User: The target is a YdhG-like domain-containing protein. What site does this 68-residue minibinder cover?

Target sequence: MRNYKAKDVDSYIDSSKVEARPHLKELRKLVKSTILNVDEKISWGVPFYRYHGLLVGFSAFKNHVGFGFAFVLQDNDRKILEEKGYATGKKTIQIKFDQKVPVTAIRQILKTQAKVNEAI

Starting binder: SKKINKKNMTPEDERSIRRQLIVLVQRFDLMGSMIKAAGGGSPAAMKEYRKVLRYFLRDLQDILNQVQ

Folding the sequences together gives this model.
Amino acid sequence: MRNYKAKDVDSYIDSSKVEARPHLKELRKLVKSTILNVDEKISWGVPFYRYHGLLVGFSAFKNHVGFGFAFVLQDNDRKILEEKGYATGKKTIQIKFDQKVPVTAIRQILKTQAKVNEAI
Amino acid sequence: SKKINKKNMTPEDERSIRRQLIVLVQRFDLMGSMIKAAGGGSPAAMKEYRKVLRYFLRDLQDILNQVQ
């Protein structure tokens, strides 16, 4: 669910449905703790993060949080996540509210994509 | 947003415009991917996609306005 009136990520989370808030908070912490000096903003009603370019954005939907990366995920990363029960797209991961955040997988993907941004 | 004098557009001004365009396209593609994953093809997903497209056009116009 996008919030076009939210001015910052705190406001976005506080205005999101109660069921999504734990995951939104955890994902925010995961991004900021994995990539130091990341630029956090609201763009087009959702949280976006920049580090030498676009890094990641995420949004609450009806039954999940969508977590999207600037670049296409490696096939092996998608396969591992899908084997663990997470739905994926070419550059997205869906995390249902009753699923744990896949911290180890997301951290590794963030580091890989941050290195790509640094090289550009 | 910075205003670029059309008679004095520098190489740095051109690079800035290009970087803004790259980020804008990346954001559009990422938002489209998340909407598609959440239920692409539904009327609700199409409504959200149209909103994203309107924001893309607005931000593109803002970039154009930097170059007079």

Expert: Two binder helices lie against the target's strands and neighbouring loops. The target's strands supply Phe48, Gly57, Gly66 and Gly68, and its loops supply Arg2, Trp44, Leu54 and Phe61. Every structure here, and every gain, loss or unchanged result, is computed rather than measured.

User: Each round alters the incumbent, the best binder so far. What comes of asparagine in place of Met34 and aspartate in place of Ile35?

Expert: The pair is predicted to be damaging. Met34, on the first helix, covers target Gly57, Phe61, Gly66 and Gly68, whereas asparagine only grazes target Thr92. Asp35 turns a faint contact with target Arg2 into a salt bridge, but binder Ser33, Ala37 and Ala38 lose their contacts. Glycines leave a strand's surface open, and a short polar side chain probably covers it poorly.

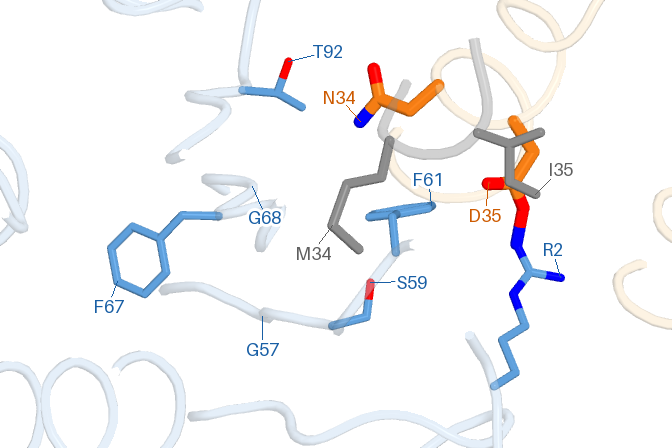
Asparagine in place of Met34 and aspartate in place of Ile35 near target Arg2, Phe61 and Thr92, with old side chains gray, new ones orange and target residues blue. These views use one predicted model apiece and draw its polar contacts as dashes; only those that persist from model to model count as bonds in the text.

User: What about tyrosine in place of Leu30 and leucine in place of Ser33?

Expert: These are predicted to be severely damaging. In the incumbent, Leu30 rests against target Phe48, Gly68 and Phe69, and Ser33 against target Lys91. The variant cannot be placed reliably, so its contacts are unknown. Tyrosine may fit leucine's space badly, though either change could be responsible.

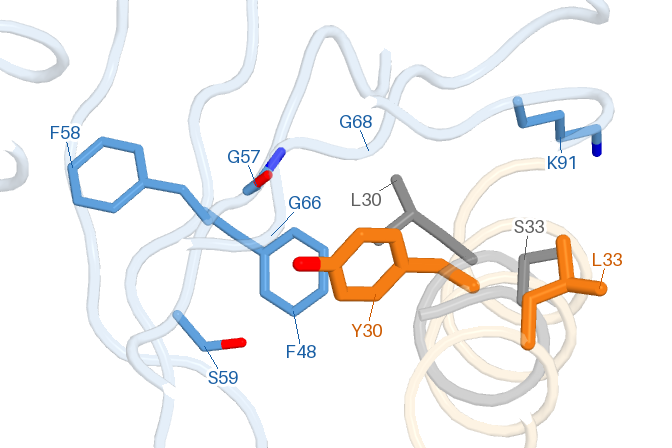
Tyrosine in place of Leu30 and leucine in place of Ser33, with target Phe48, Gly68 and Lys91.

User: And valine in place of Asp29, with glutamine in place of Glu48?

Expert: This combination is predicted to be advantageous and becomes the incumbent. Asp29 formed a salt bridge with target Lys91, which valine only brushes. On the second helix, Gln48 stays against target Arg2 without glutamate's salt bridge. Binder Ala37 also gains packing against target Gln94. Exposed salt bridges often contribute little because water competes for the charges, but the contacts do not clearly explain the gain.

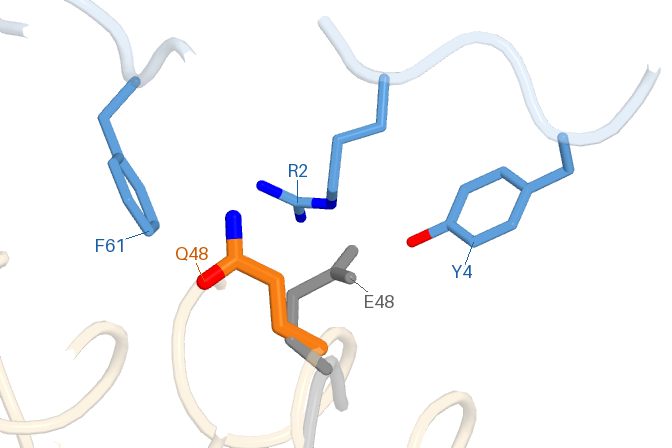
Glutamine in place of Glu48, with target Arg2, Tyr4 and Phe61.

User: How do phenylalanine in place of Gln26 and isoleucine in place of Phe28 fare?

Expert: They are predicted to be strongly damaging. Position 26 still meets target Leu54, and position 28 still meets target Trp44. Farther along, binder Met34 loses target Gly66, and Ala37 loses its packing against target Gln94. The helix may sit differently, although such small shifts hardly account for so large a drop.

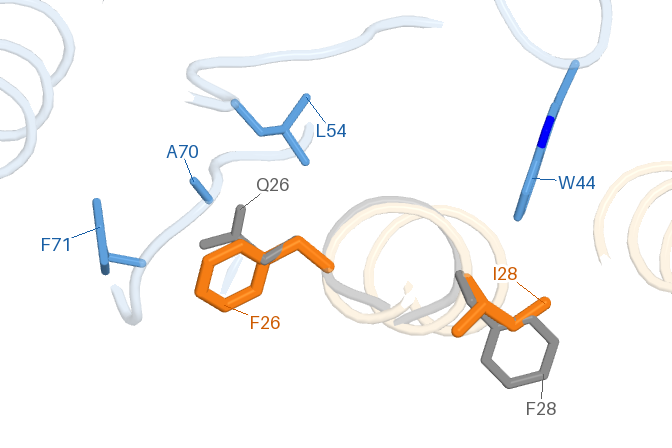
Phenylalanine in place of Gln26 and isoleucine in place of Phe28, with target Trp44 and Leu54.

User: What happens with glutamate in place of Arg27 and phenylalanine in place of Tyr55?

Expert: The predicted effect is damaging. Arg27 sits near the like charge of target Arg50, while glutamate forms a salt bridge with it and a hydrogen bond with target Ser43. Phe55 keeps tyrosine's contacts with target Tyr4 and Trp44, but binder Met31 loses target Phe48. Placing a carboxylate among greasy residues, or removing tyrosine's hydroxyl, may cost more than the new bonds return.

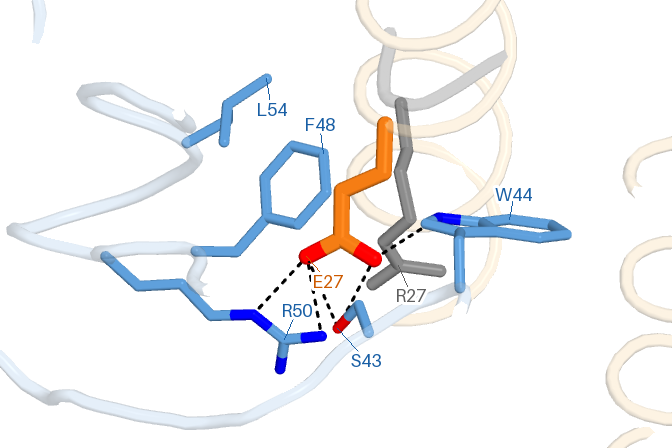
Glutamate in place of Arg27, with target Ser43, Trp44 and Arg50.

User: Suppose the binder has histidine in place of Leu30 and leucine in place of Met34?

Expert: That is predicted to be very damaging, and no dependable binding arrangement emerges. The incumbent's Leu30 and Met34 together cover the target's glycine-rich patch, including Gly68. Histidine is more polar than leucine, and leucine is shorter and more branched than methionine, so either might spoil the fit.

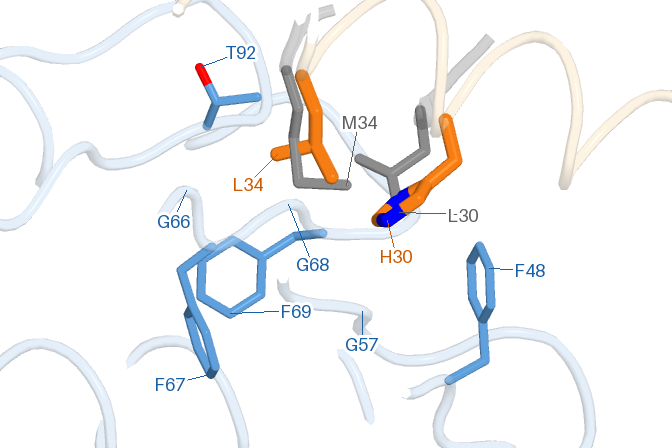
Histidine in place of Leu30 and leucine in place of Met34, with target Gly57, Gly66 and Gly68.

User: What of proline in place of Leu30 and leucine in place of Ala37?

Expert: This round is predicted to be severely damaging, leaving the binder's position uncertain. Leu30 had covered target Gly68 and Phe69, while Ala37 lay against target Gln94 and made a backbone hydrogen bond to it. Proline may disrupt the helix, and leucine may crowd that close approach.

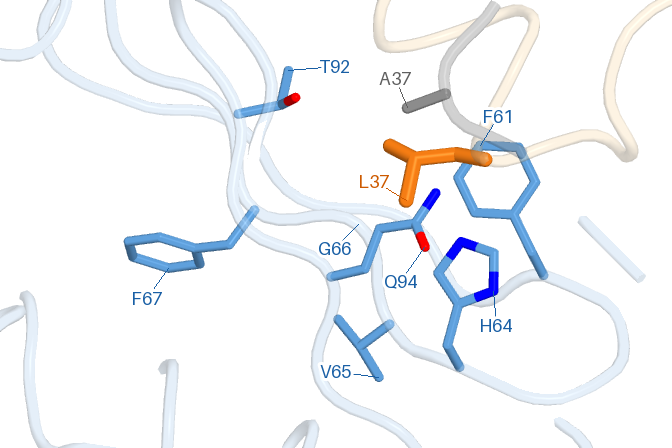
Leucine in place of Ala37, with the variant laid onto the incumbent's pose near target Phe61, His64 and Gln94.

User: How about methionine in place of Arg27 and aspartate in place of Arg58?

Expert: Together they are predicted to be advantageous, and both carry forward. Met27 keeps arginine's contacts with target Trp44 and Phe48, trades target Ser43 for Leu54, and removes the positive charge beside target Arg50. A flexible, neutral chain plausibly suits this largely hydrophobic patch. Arg58 only skimmed target Trp44, and Asp58 has no lasting contact in this model.

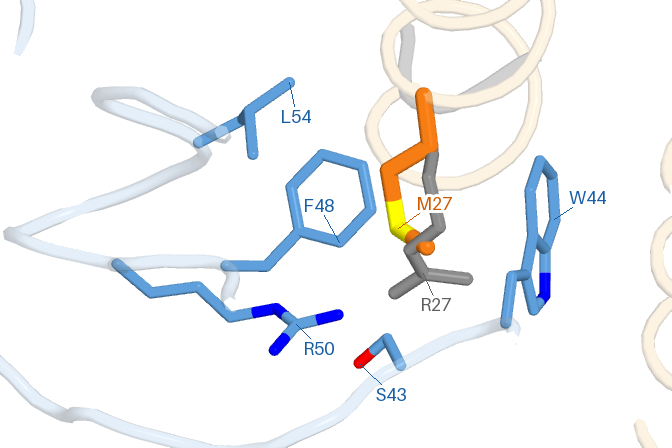
Methionine in place of Arg27, with target Trp44, Phe48, Arg50 and Leu54.

User: And threonine in place of Gly32, with arginine in place of Gln61?

Expert: These changes are predicted to be tolerated, with no clear difference, so the incumbent stays. Neither binder position has a stable contact with the target before or after, which probably explains the indifference.

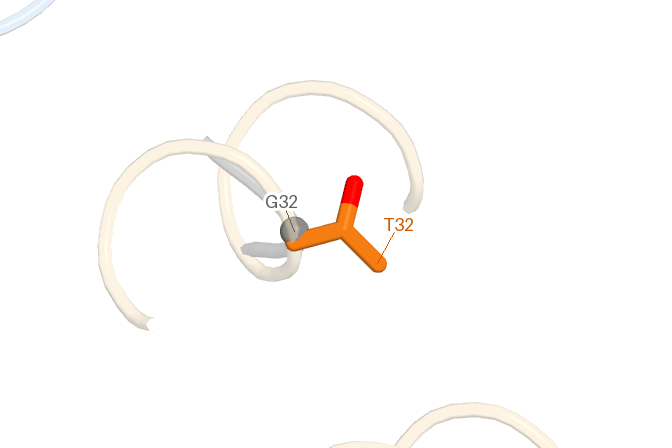
Threonine in place of Gly32, with no target residue near enough to draw.

User: What follows from aspartate in place of Arg19 and arginine in place of Met27?

Expert: A strongly damaging effect is predicted. Arg27 regains target Ser43, loses target Leu54 and again brings a positive charge close to target Arg50. That supports the idea of repulsion here. Position 19 has no steady target partner in either form, but an indirect effect cannot be excluded.

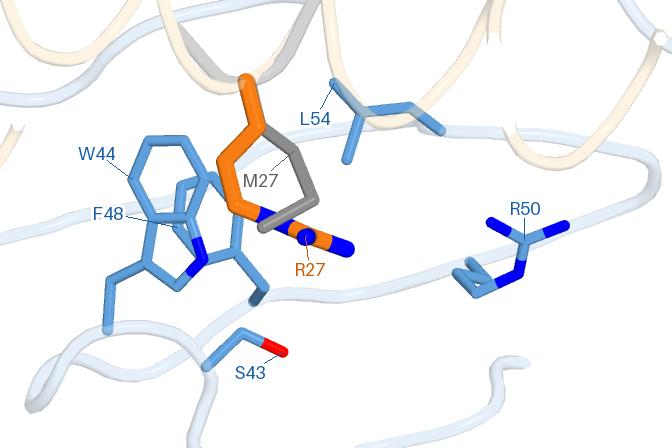
Arginine in place of Met27, with target Ser43, Arg50 and Leu54.

User: What about leucine in place of Met27 and phenylalanine in place of Tyr55?

Expert: This pair is predicted to be highly damaging. Leucine keeps target Trp44 and Phe48 but touches Ser43 instead of Leu54, so shape may matter as well as hydrophobicity. Phe55 retains target Tyr4 and Trp44. Both variants carrying Phe55 fare worse, yet both also alter position 27, so the hydroxyl's importance is unresolved.

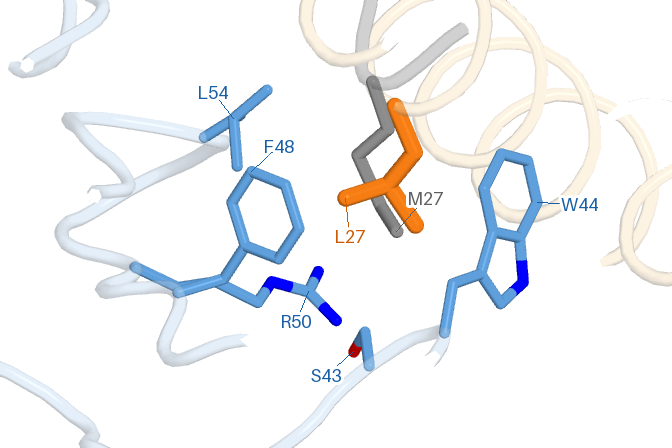
Leucine in place of Met27, with target Ser43, Trp44, Phe48 and Leu54.

User: How does the binder do with tyrosine in place of Met31 and leucine in place of Gln48?

Expert: The changes are predicted to be advantageous, giving a new incumbent. Tyr31 keeps methionine's contacts with target Trp44, Val46 and Phe48 but leaves Arg2. Leu48 gives up a backbone hydrogen bond to target Arg2 and lightly touches Phe61. That arginine now forms a backbone hydrogen bond with binder Asp58 and a salt bridge with binder Asp59, while binder Met34 gains target Phe58. The benefit may come from a ring among aromatic neighbours, from the arginine's new partners, or both.

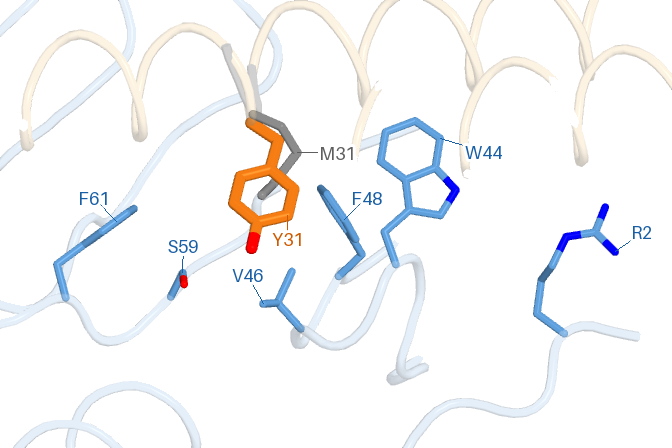
Tyrosine in place of Met31, with target Arg2, Trp44, Val46 and Phe48.

User: And tyrosine in place of Leu48, with isoleucine in place of Phe56?

Expert: They are predicted to be very damaging. Tyr48 loses leucine's slight contact with target Phe61, while Ile56 still meets target Trp44. Binder Tyr31 loses target Phe48, and the bonds from Asp58 and Asp59 to target Arg2 disappear. Either change might shift the second helix enough to unsettle those contacts.

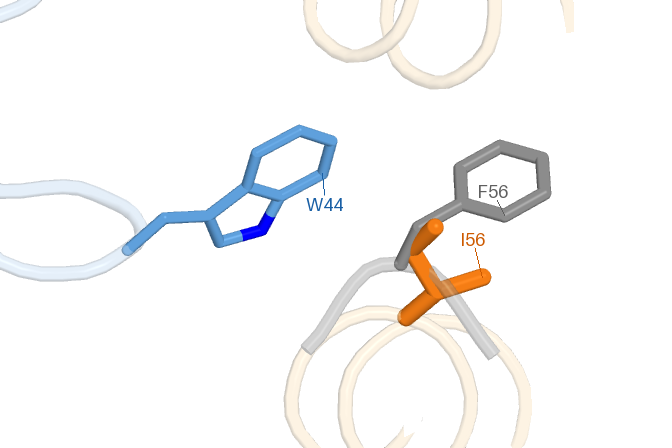
Isoleucine in place of Phe56, beside target Trp44.

User: What do glutamate in place of Lys7 and glutamate in place of Asp58 do?

Expert: The pair is predicted to be tolerated, about level with the incumbent, and is not kept. Position 7, in a binder loop, has no regular target contact either way. Glu58 preserves aspartate's packing and backbone hydrogen bond with target Arg2 and adds a salt bridge. That may add little because binder Asp59 already pairs with the same arginine.

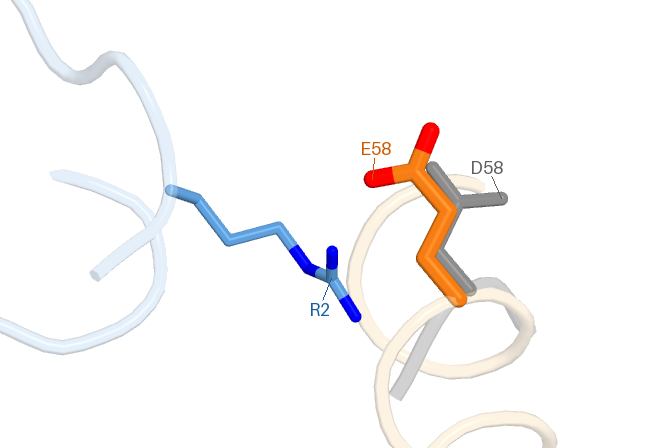
Glutamate in place of Asp58, beside target Arg2.

User: How about asparagine in place of Asp58 and proline in place of Asp59?

Expert: The result is predicted to be severely damaging. Both positions let go of target Arg2, and Asp59's hydrogen bond to target Trp44 vanishes. Binder Tyr31 also exchanges target Trp44 and Phe48 for Arg2. Lost negative charge and a helix distorted by proline are both plausible causes.

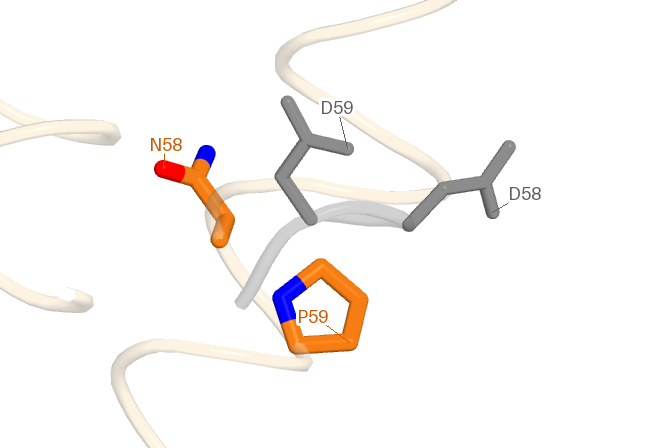
Asparagine in place of Asp58 and proline in place of Asp59, with the old binder laid onto the new pose and no target residue near enough to draw.

User: And tryptophan in place of Leu24, with leucine in place of Ala38?

Expert: These are predicted to be highly damaging, with no trustworthy placement on the target. In the incumbent, Leu24 touches target Trp44 and Ala38 touches target Phe61. Both replacements are bulkier, so crowding at either spot is a reasonable guess.

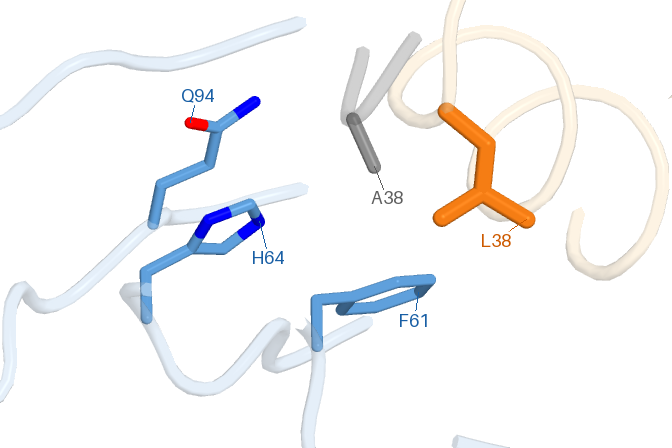
Leucine in place of Ala38, with target Phe61, His64 and Gln94.

User: Which design is best overall?

Expert: The incumbent from the twelfth round is predicted to be far better than the start. It carries Met27, Val29, Tyr31, Leu48 and Asp58.

Its sequence: SKKINKKNMTPEDERSIRRQLIVLVQMFVLYGSMIKAAGGGSPAAMKLYRKVLRYFLDDLQDILNQVQ

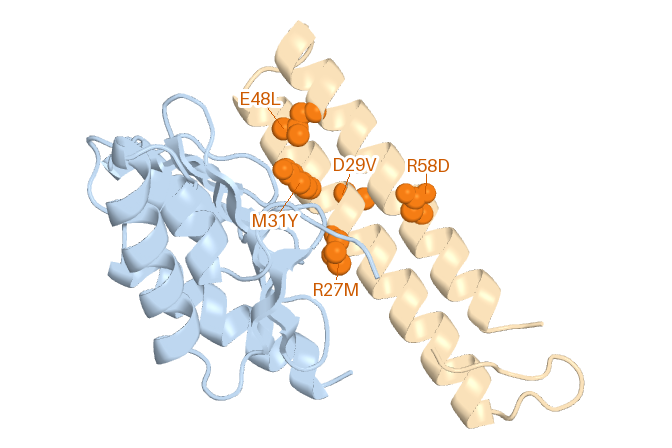
The whole final complex, with the target pale blue, the binder pale orange and side chains that differ from the start as orange spheres.

User: What does this target want from a binder?

Expert: The predictions favor a hydrophobic enclosure for target Trp44, built from binder Leu24, Met27, Phe28, Tyr31, Val52, Tyr55 and Phe56. At position 27 they prefer a flexible, neutral chain that also reaches target Leu54, and at 31 an aromatic ring fits. Binder Leu30 and Met34 cover the glycine-rich strands, small Ala37 and Ala38 sit close to target Gln94 and Phe61, and acidic residues at 58, 59 and 62 engage target Arg2.

They disfavor arginine beside target Arg50, proline in the contacting helices, polar replacements at 30 and 34, isoleucine for the rings at 28 and 56, and extra bulk at 24, 37 and 38. New salt bridges do not reliably help. Because every change comes paired with another, each preference at a single position remains an inference.